Q: The target is the HTH domain-containing protein from Clostridium chauvoei.

Target sequence: MTGRVLIILRILSDKKIHTLEELSYKSEIPSSTIRRYINSFKDFGVEIESTRGPYGGYILKKFYYM

Starting nanobody binder, numbered sequentially: QVQLQESGGGLVQPGGSLRLSCAASGTDSTFVLAGWYRQAPGKERELVASILLTGGTYYAESVEGRFTISRDNVKNTLYLQMNSLKPEDTAMYYCRDIDVPSWGQGTQVTVSS

Predicted structure:
């Protein structure tokens, strides 16, 4: 139900670069939806860097934890 | 549709405390990734704190140690406990849920002697 956010973050938690296609295949979430979530994550203090290129990738840099 | 409603703001003296509440009306809002924002007059809206369902939190440097974000899973309610309030904390405060695209009306916090 609300697992889309948690699934995306779980894949990114290895702190490695993941392409949009990889995120889409692993999560079974459409690429456009993943892009929207990732943009929204940045607004909530989740530090994700985008890699340039036709198939741009994403890497989780920092998410504060207490 | 799902709506977020902020409450708990008010006028308080410096050093005082307030607890803000954010209620979600709707069966699909769960605050999986949620946060509090504030906007002072003439300034951009800024993230104050955020929380992930699994317990991870983020705080802006200006409020760390003074503010605490939390959620009540049973009530489906997001909270912001604000202690040691300063005049600089004066702003309209808004809650957000990553799955709810609209902003609520906000709740005014005014810290003035």
């Amino acid at each position: 139900m609300t697992g889309r956010v948690l699934i995306i973050l779980r894949i990114l938690s290895d702190k490695k670069i993941h392409t949009l296609e990889e995120l889409s295949y692993k999560s079974e979430i459409p690429s456009s939806t993943i892009r929207r979530y990732i943009n929204s994550f940045k607004d909530f203090g989740v530090e994700i860097e985008s890699t340039r290129g036709p198939y741009g990738g994403y890497i989780l840099k920092k998410f504060y934890y207490m | 549709q799902v709506q977020l409603q902020e409450s708990g703001g008010g006028l308080v003296q410096p050093g005082g405390s307030l607890r803000l509440s954010c209620a979600a009306s709707g069966t699909d809002s769960t605050f999986v990734l949620a946060g509090w924002y504030r906007q002072a007059p003439g300034k951009e809206r800024e993230l104050v704190a955020s929380i992930l369902l699994t317990g991870g939190t983020y705080y802006a440097e200006s409020v760390e140690g003074r503010f605490t974000i939390s959620r009540d899973n049973v009530k489906n309610t997001l909270y912001l406990q604000m202690n040691s309030l300063k005049p600089e904390d004066t702003a309209m405060y808004y809650c957000r849920d990553i799955d709810v695209p609209s902003w609520g009306q906000g709740t005014q916090v005014t810290v003035s002697s």

A: Every structure and binding outcome here is computed rather than measured.

Q: The binder's CDR2 residue Ser50 rests on target Phe44 and hydrogen-bonds to its backbone. If built, would p.Ser50Asn beat the starting design?

A: Most likely, by the predictions, so it carries forward. Asn50 loses that bond but touches both Phe44 and target Tyr65, which binder Leu33 and Leu52 now also reach. Engaging this second aromatic ring probably helps.

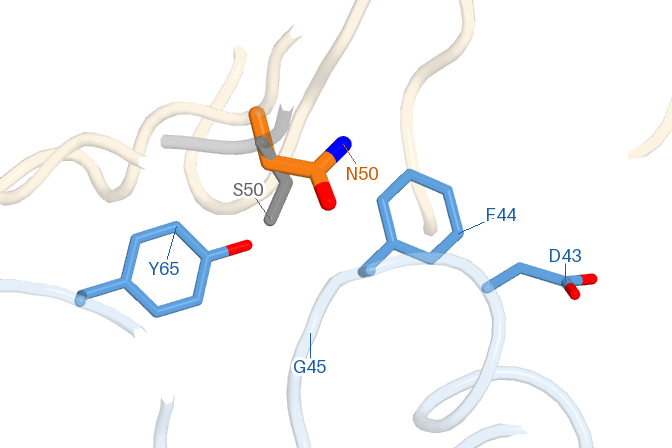
p.Ser50Asn near target Phe44 and Tyr65, with the old side chain gray, the new one orange and target residues blue. Here and below, any dashes link polar atoms that lie close in one sampled model; the description keeps to bonds found in a majority of the models.

Q: Binder Asp97, in CDR3, grazes target Phe44. Is p.Asp97Glu a downgrade from the best design so far?

A: Yes, a predicted downgrade. The longer glutamate still only grazes Phe44, so the contacts leave the loss unexplained.

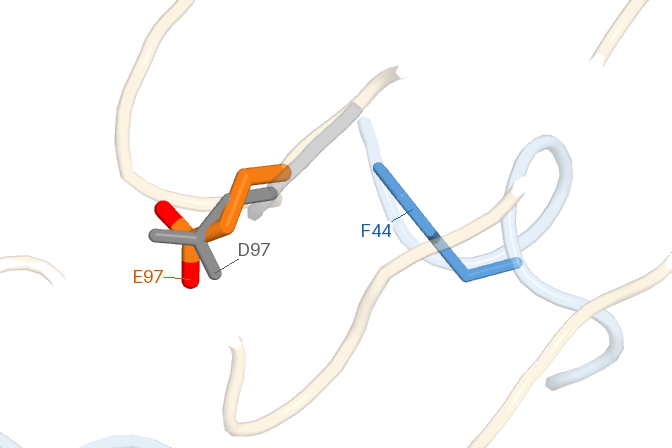
p.Asp97Glu beside target Phe44.

Q: Binder Val32, in CDR1, contacts target Val5 and Leu6, while Ile98 sits against target Val5, Tyr37, Ser40, Phe41 and Phe44. Could p.Val32Ile/p.Ile98Leu weaken the interaction?

A: Yes, it likely weakens it greatly, and no reliable binding arrangement emerges. These helix contacts may demand exact shapes, though either mutation could be responsible.

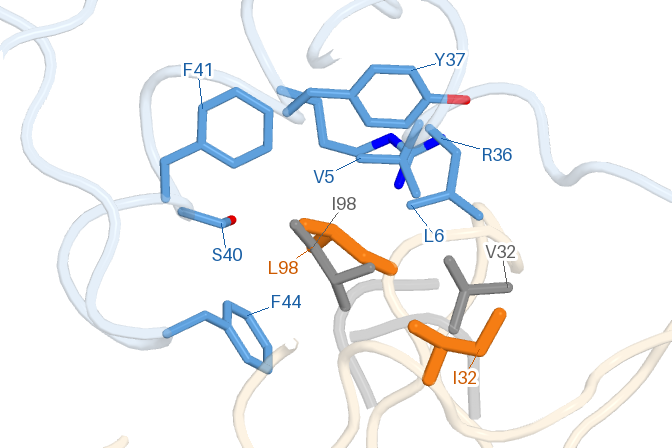
p.Val32Ile/p.Ile98Leu with target Val5, Leu6, Tyr37, Phe41 and Phe44.

Q: In CDR2, binder Leu52 lies against target Phe63 and Tyr65, and Thr57 brushes target Tyr64, Tyr65 and Met66. Is p.Leu52Tyr/p.Thr57Ser worth it?

A: Probably not; binding is predicted to fall. Tyr52 keeps both ring contacts and hydrogen-bonds to the target's Phe44 backbone, while Ser57 only brushes Tyr65. Binder Leu33 and Asn50 lose Tyr65, perhaps displaced by the bulkier ring, although neither mutation is tested alone.

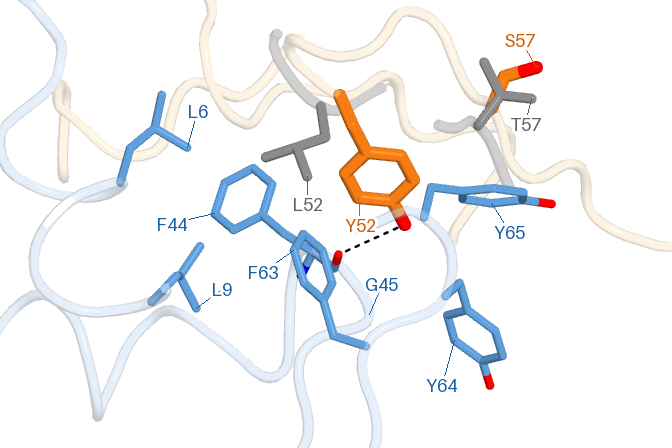
p.Leu52Tyr/p.Thr57Ser with target Phe44, Phe63, Tyr64 and Tyr65.

Q: Binder Ala34, in CDR1, makes slight contact with target Phe44. Describe the change in predicted affinity from p.Ala34Val.

A: Predicted affinity falls sharply, and the complex cannot be modelled with confidence. There may be no room for a larger side chain.

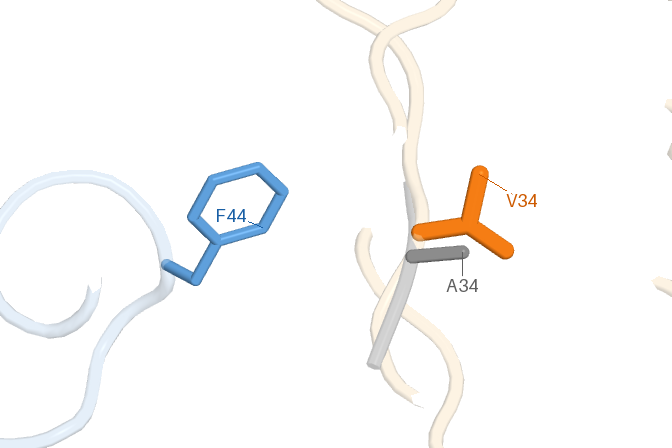
p.Ala34Val beside target Phe44.

Q: Binder Leu53, in CDR2, skims target Leu6. Does p.Leu53Asn weaken binding?

A: No, predicted binding looks unaffected, and Leu53 stays. Asn53 skims Leu6 too, suggesting a peripheral position that tolerates polarity.

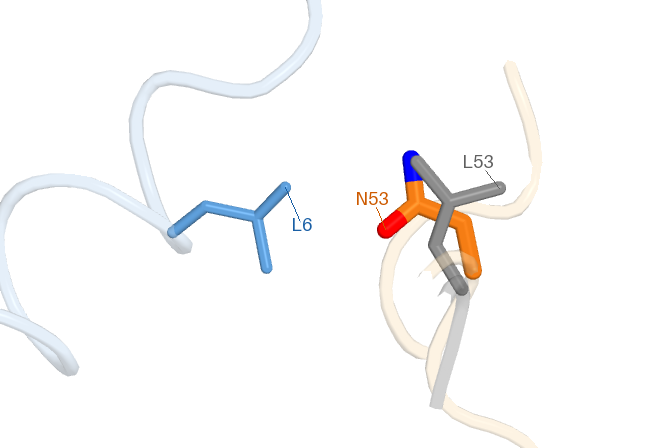
p.Leu53Asn beside target Leu6.

Q: Binder Ile51, in CDR2, hardly reaches target Tyr65. Would a p.Ile51Phe variant beat the best design so far?

A: Probably not; it is predicted to fall far short, with no dependable docked structure. This position usually faces into a nanobody's core, so a ring might distort the loop.

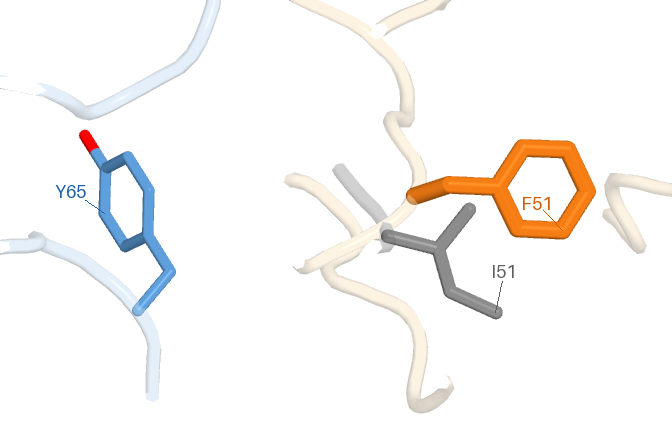
p.Ile51Phe near target Tyr65.

Q: Binder Tyr58, in CDR2, leans on target Tyr64. Should p.Tyr58Leu be considered a downgrade?

A: No, it is a predicted upgrade and joins Asn50 in the best design so far. Leu58 keeps the same partner, so the contacts don't explain the gain; a smaller hydrophobic side chain may simply fit better.

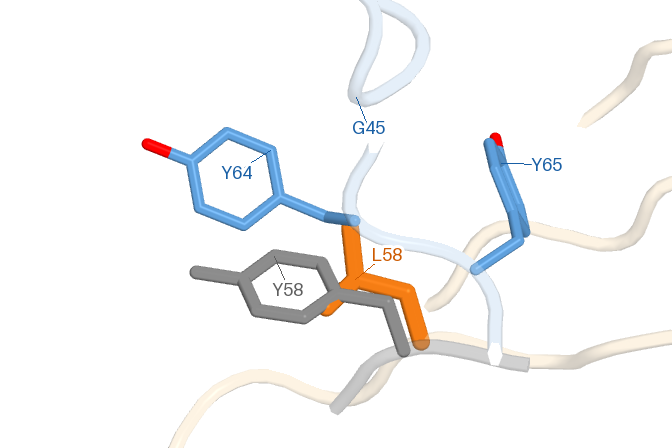
p.Tyr58Leu with target Gly45, Tyr64 and Tyr65.

Q: Binder Asn50 touches target Phe44 and Tyr65, and Leu58 touches target Tyr64. Could p.Asn50Ser/p.Leu58His weaken the interaction?

A: Yes, a large loss is predicted. Ser50 regains its Phe44 backbone bond but gives up Tyr65, while His58 stays on Tyr64. Undoing the earlier gain probably contributes, and the more polar histidine may add to the cost.

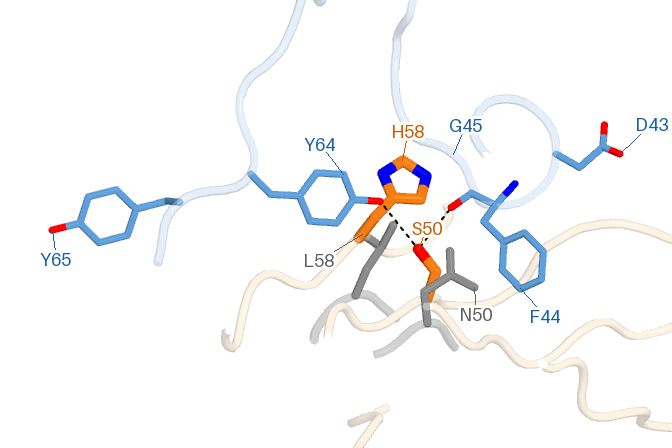
p.Asn50Ser/p.Leu58His with target Phe44, Tyr64 and Tyr65.

Q: Starting from those same Asn50 and Leu58 contacts, is p.Asn50Ser/p.Leu58Ile worth it?

A: Probably not; binding is predicted to drop steeply. Ser50 again lacks Tyr65, and Ile58 still meets Tyr64. The shared serine is a suspect, but isoleucine's branching close to the backbone could also fit poorly.

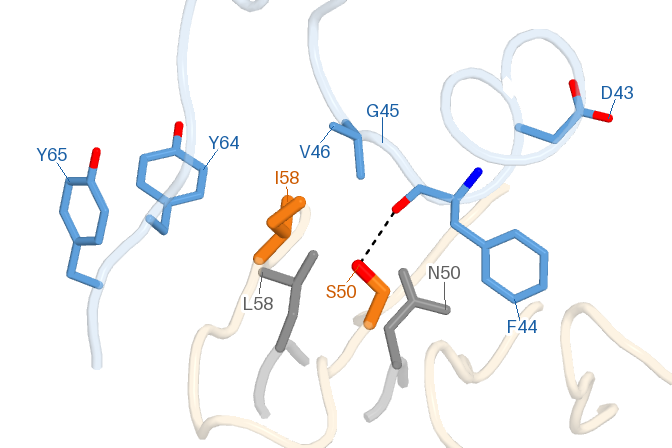
p.Asn50Ser/p.Leu58Ile with target Phe44, Tyr64 and Tyr65.

Q: Binder Leu33, in CDR1, contacts target Val5, Phe41, Phe44 and Tyr65, while CDR2's Gly56 grazes Tyr65. How does predicted affinity change with p.Leu33Met/p.Gly56Pro?

A: Predicted affinity rises, and both mutations carry forward. Met33 exchanges Tyr65 for target Leu9, Pro56 settles against Tyr65, and binder Asn50 gains a hydrogen bond to the target's Gly45 backbone. Flexible methionine may reach further between the helices while proline steadies the loop, but their contributions cannot be separated.

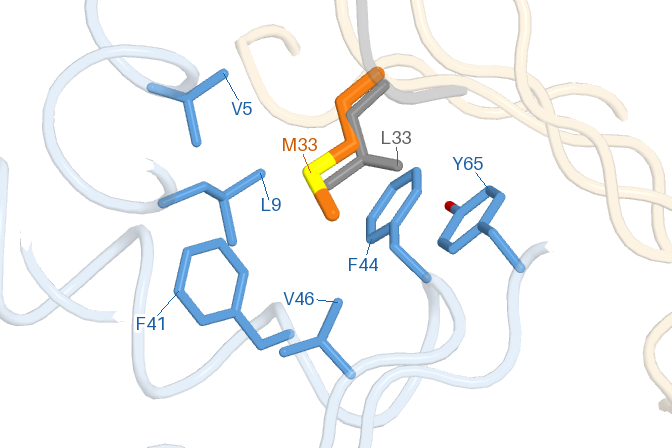
p.Leu33Met with target Val5, Leu9, Phe41, Phe44 and Tyr65.

Q: In this updated binder, Asp97 still just brushes target Phe44. Does p.Asp97Glu weaken binding here?

A: Yes, it is predicted to. Glu97 remains marginal, and the loss comes despite a new salt bridge between binder Asp99 and target Arg36. Aspartate may better support CDR3's shape.

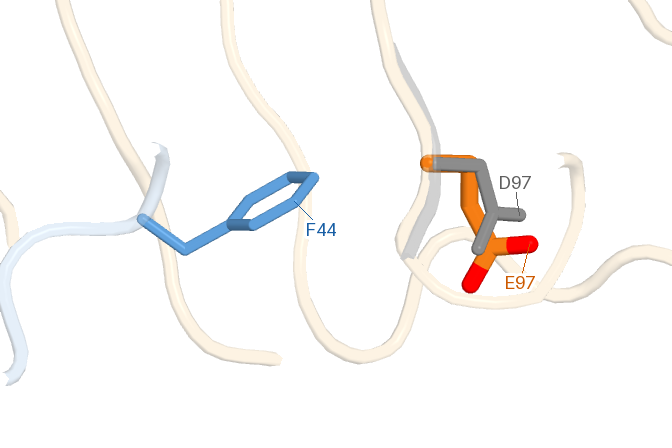
p.Asp97Glu beside target Phe44.

Q: Binder Asp28, in CDR1, has no lasting contact with the target. If built, would p.Asp28Gly beat the best design so far?

A: Probably not; they are predicted to be even, so Asp28 stays. Glycine makes no lasting contact either, which likely explains the indifference.

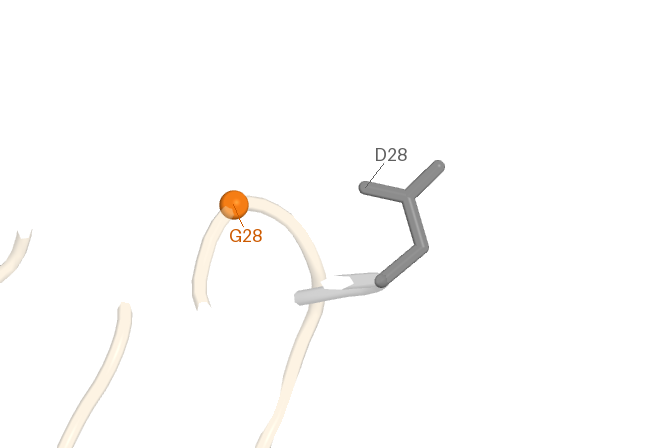
p.Asp28Gly, with the old binder laid onto the new pose and no target residue close enough to draw.

Q: Binder Ala34 sits at the edge of target Phe44. Is p.Ala34Met a downgrade?

A: Yes, a large predicted downgrade. Met34 gains no firmer hold on Phe44, while binder Met33 loses target Leu9 and Asn50 loses its bond to target Gly45. As with valine, extra bulk seems to disturb the surroundings.

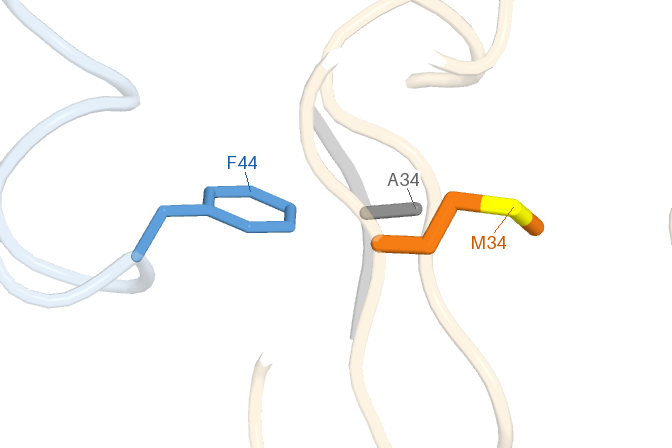
p.Ala34Met beside target Phe44.

Q: Binder Thr30, in CDR1, only skims target Thr2. Could p.Thr30Ser weaken the interaction?

A: Unlikely; predicted binding stays similar, and Thr30 is retained. Serine skims Thr2 as well, so the methyl group apparently matters little.

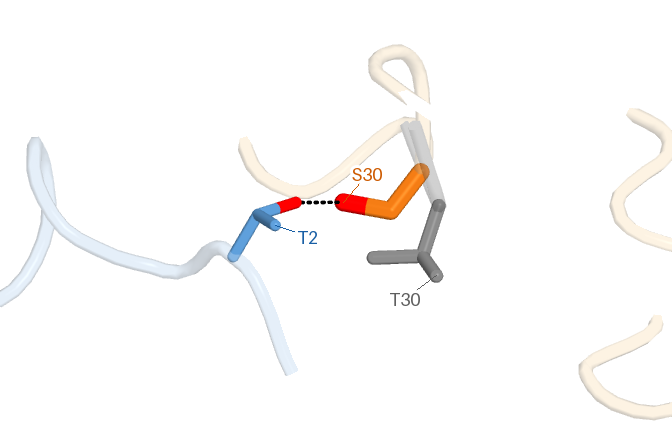
p.Thr30Ser beside target Thr2.

Q: Binder Leu53 now rests on target Leu6, and CDR3's Asp99 touches and hydrogen-bonds to target Tyr37. Is p.Leu53Lys/p.Asp99Asn worth it?

A: Not for binding; no change is expected, and neither is kept. Lys53 leaves the target, while Asn99 keeps Tyr37 and adds a hydrogen bond to the target's Thr2 backbone. The effects may cancel, or both may be small.

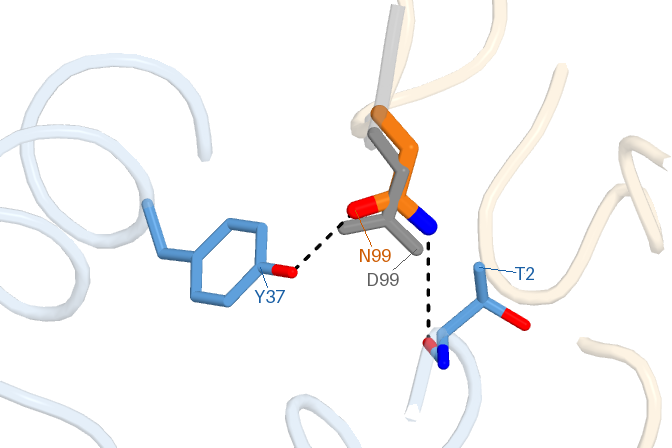
p.Asp99Asn with target Thr2 and Tyr37.

Q: Binder Leu58 now lies against both target Tyr64 and Tyr65. What does p.Leu58Asn do to predicted affinity?

A: Predicted affinity falls sharply. Asn58 keeps Tyr65 but loses Tyr64, and the hydrogen bonds from binder Asn50 to target Gly45 and binder Thr57 to target Met66 disappear. A polar amide probably covers these rings poorly, loosening the neighboring contacts.

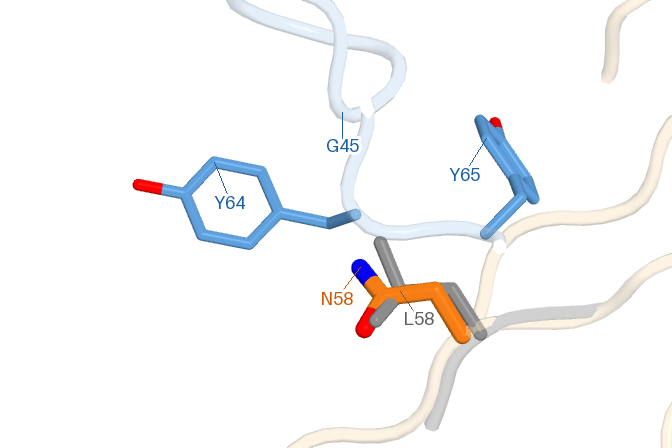
p.Leu58Asn with target Gly45, Tyr64 and Tyr65.

Q: Binder Asp97 grazes target Phe44, and Asp99 touches and hydrogen-bonds to target Tyr37. Does p.Asp97Glu/p.Asp99Asn weaken binding?

A: Yes, according to the predictions. Glu97 still only grazes Phe44, and Asn99 keeps the hydrogen bond but no longer rests against the ring. Glutamate is the likelier cause, since it also loses ground alone.

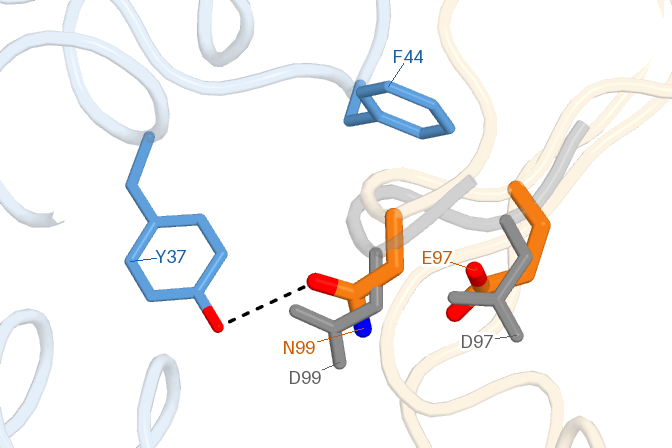
p.Asp97Glu/p.Asp99Asn with target Tyr37 and Phe44.

Q: Which design is best overall?

A: The one carrying p.Leu33Met/p.Ser50Asn/p.Gly56Pro/p.Tyr58Leu. It is predicted to bind far better than the start, with a confidently modelled interface.

Final sequence: QVQLQESGGGLVQPGGSLRLSCAASGTDSTFVMAGWYRQAPGKERELVANILLTGPTLYAESVEGRFTISRDNVKNTLYLQMNSLKPEDTAMYYCRDIDVPSWGQGTQVTVSS

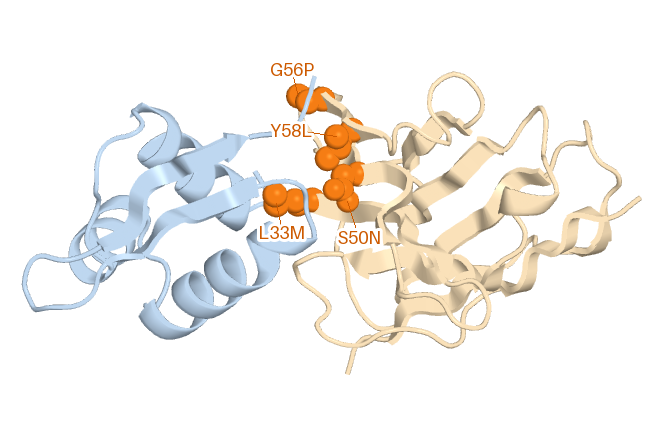
The final complex, with the target pale blue, the binder pale orange and side chains that differ from the start as orange spheres.

Q: What does this target want from a binder?

A: The predictions favor hydrophobic cover for two patches. Around target Val5, Leu6, Leu9, Phe41 and Phe44, the binder supplies Val32, Met33 and Ile98, with Arg96 also lying against Phe44. Along target Phe63, Tyr64 and Tyr65, it supplies compact nonpolar side chains: Leu52, Pro56 and Leu58.

Polar groups anchor these patches. Binder Asn50 spans Phe44 and Tyr65 while bonding to the target's Gly45 backbone. Other hydrogen bonds join the binder's framework Tyr37 to the target's Asp43 backbone, binder Thr57 to target Met66 through their backbones, and binder Asp99 to target Tyr37.

Binder positions 28, 30 and 53 appear tolerant of the substitutions tried. The predictions disfavor extra bulk at 34 or 51, glutamate at 97, asparagine at 58, a return to serine at 50, and the paired reshaping of 32 and 98. Even residues that hardly touch the target can be costly to change, and an added hydrogen bond or salt bridge does not guarantee better predicted binding.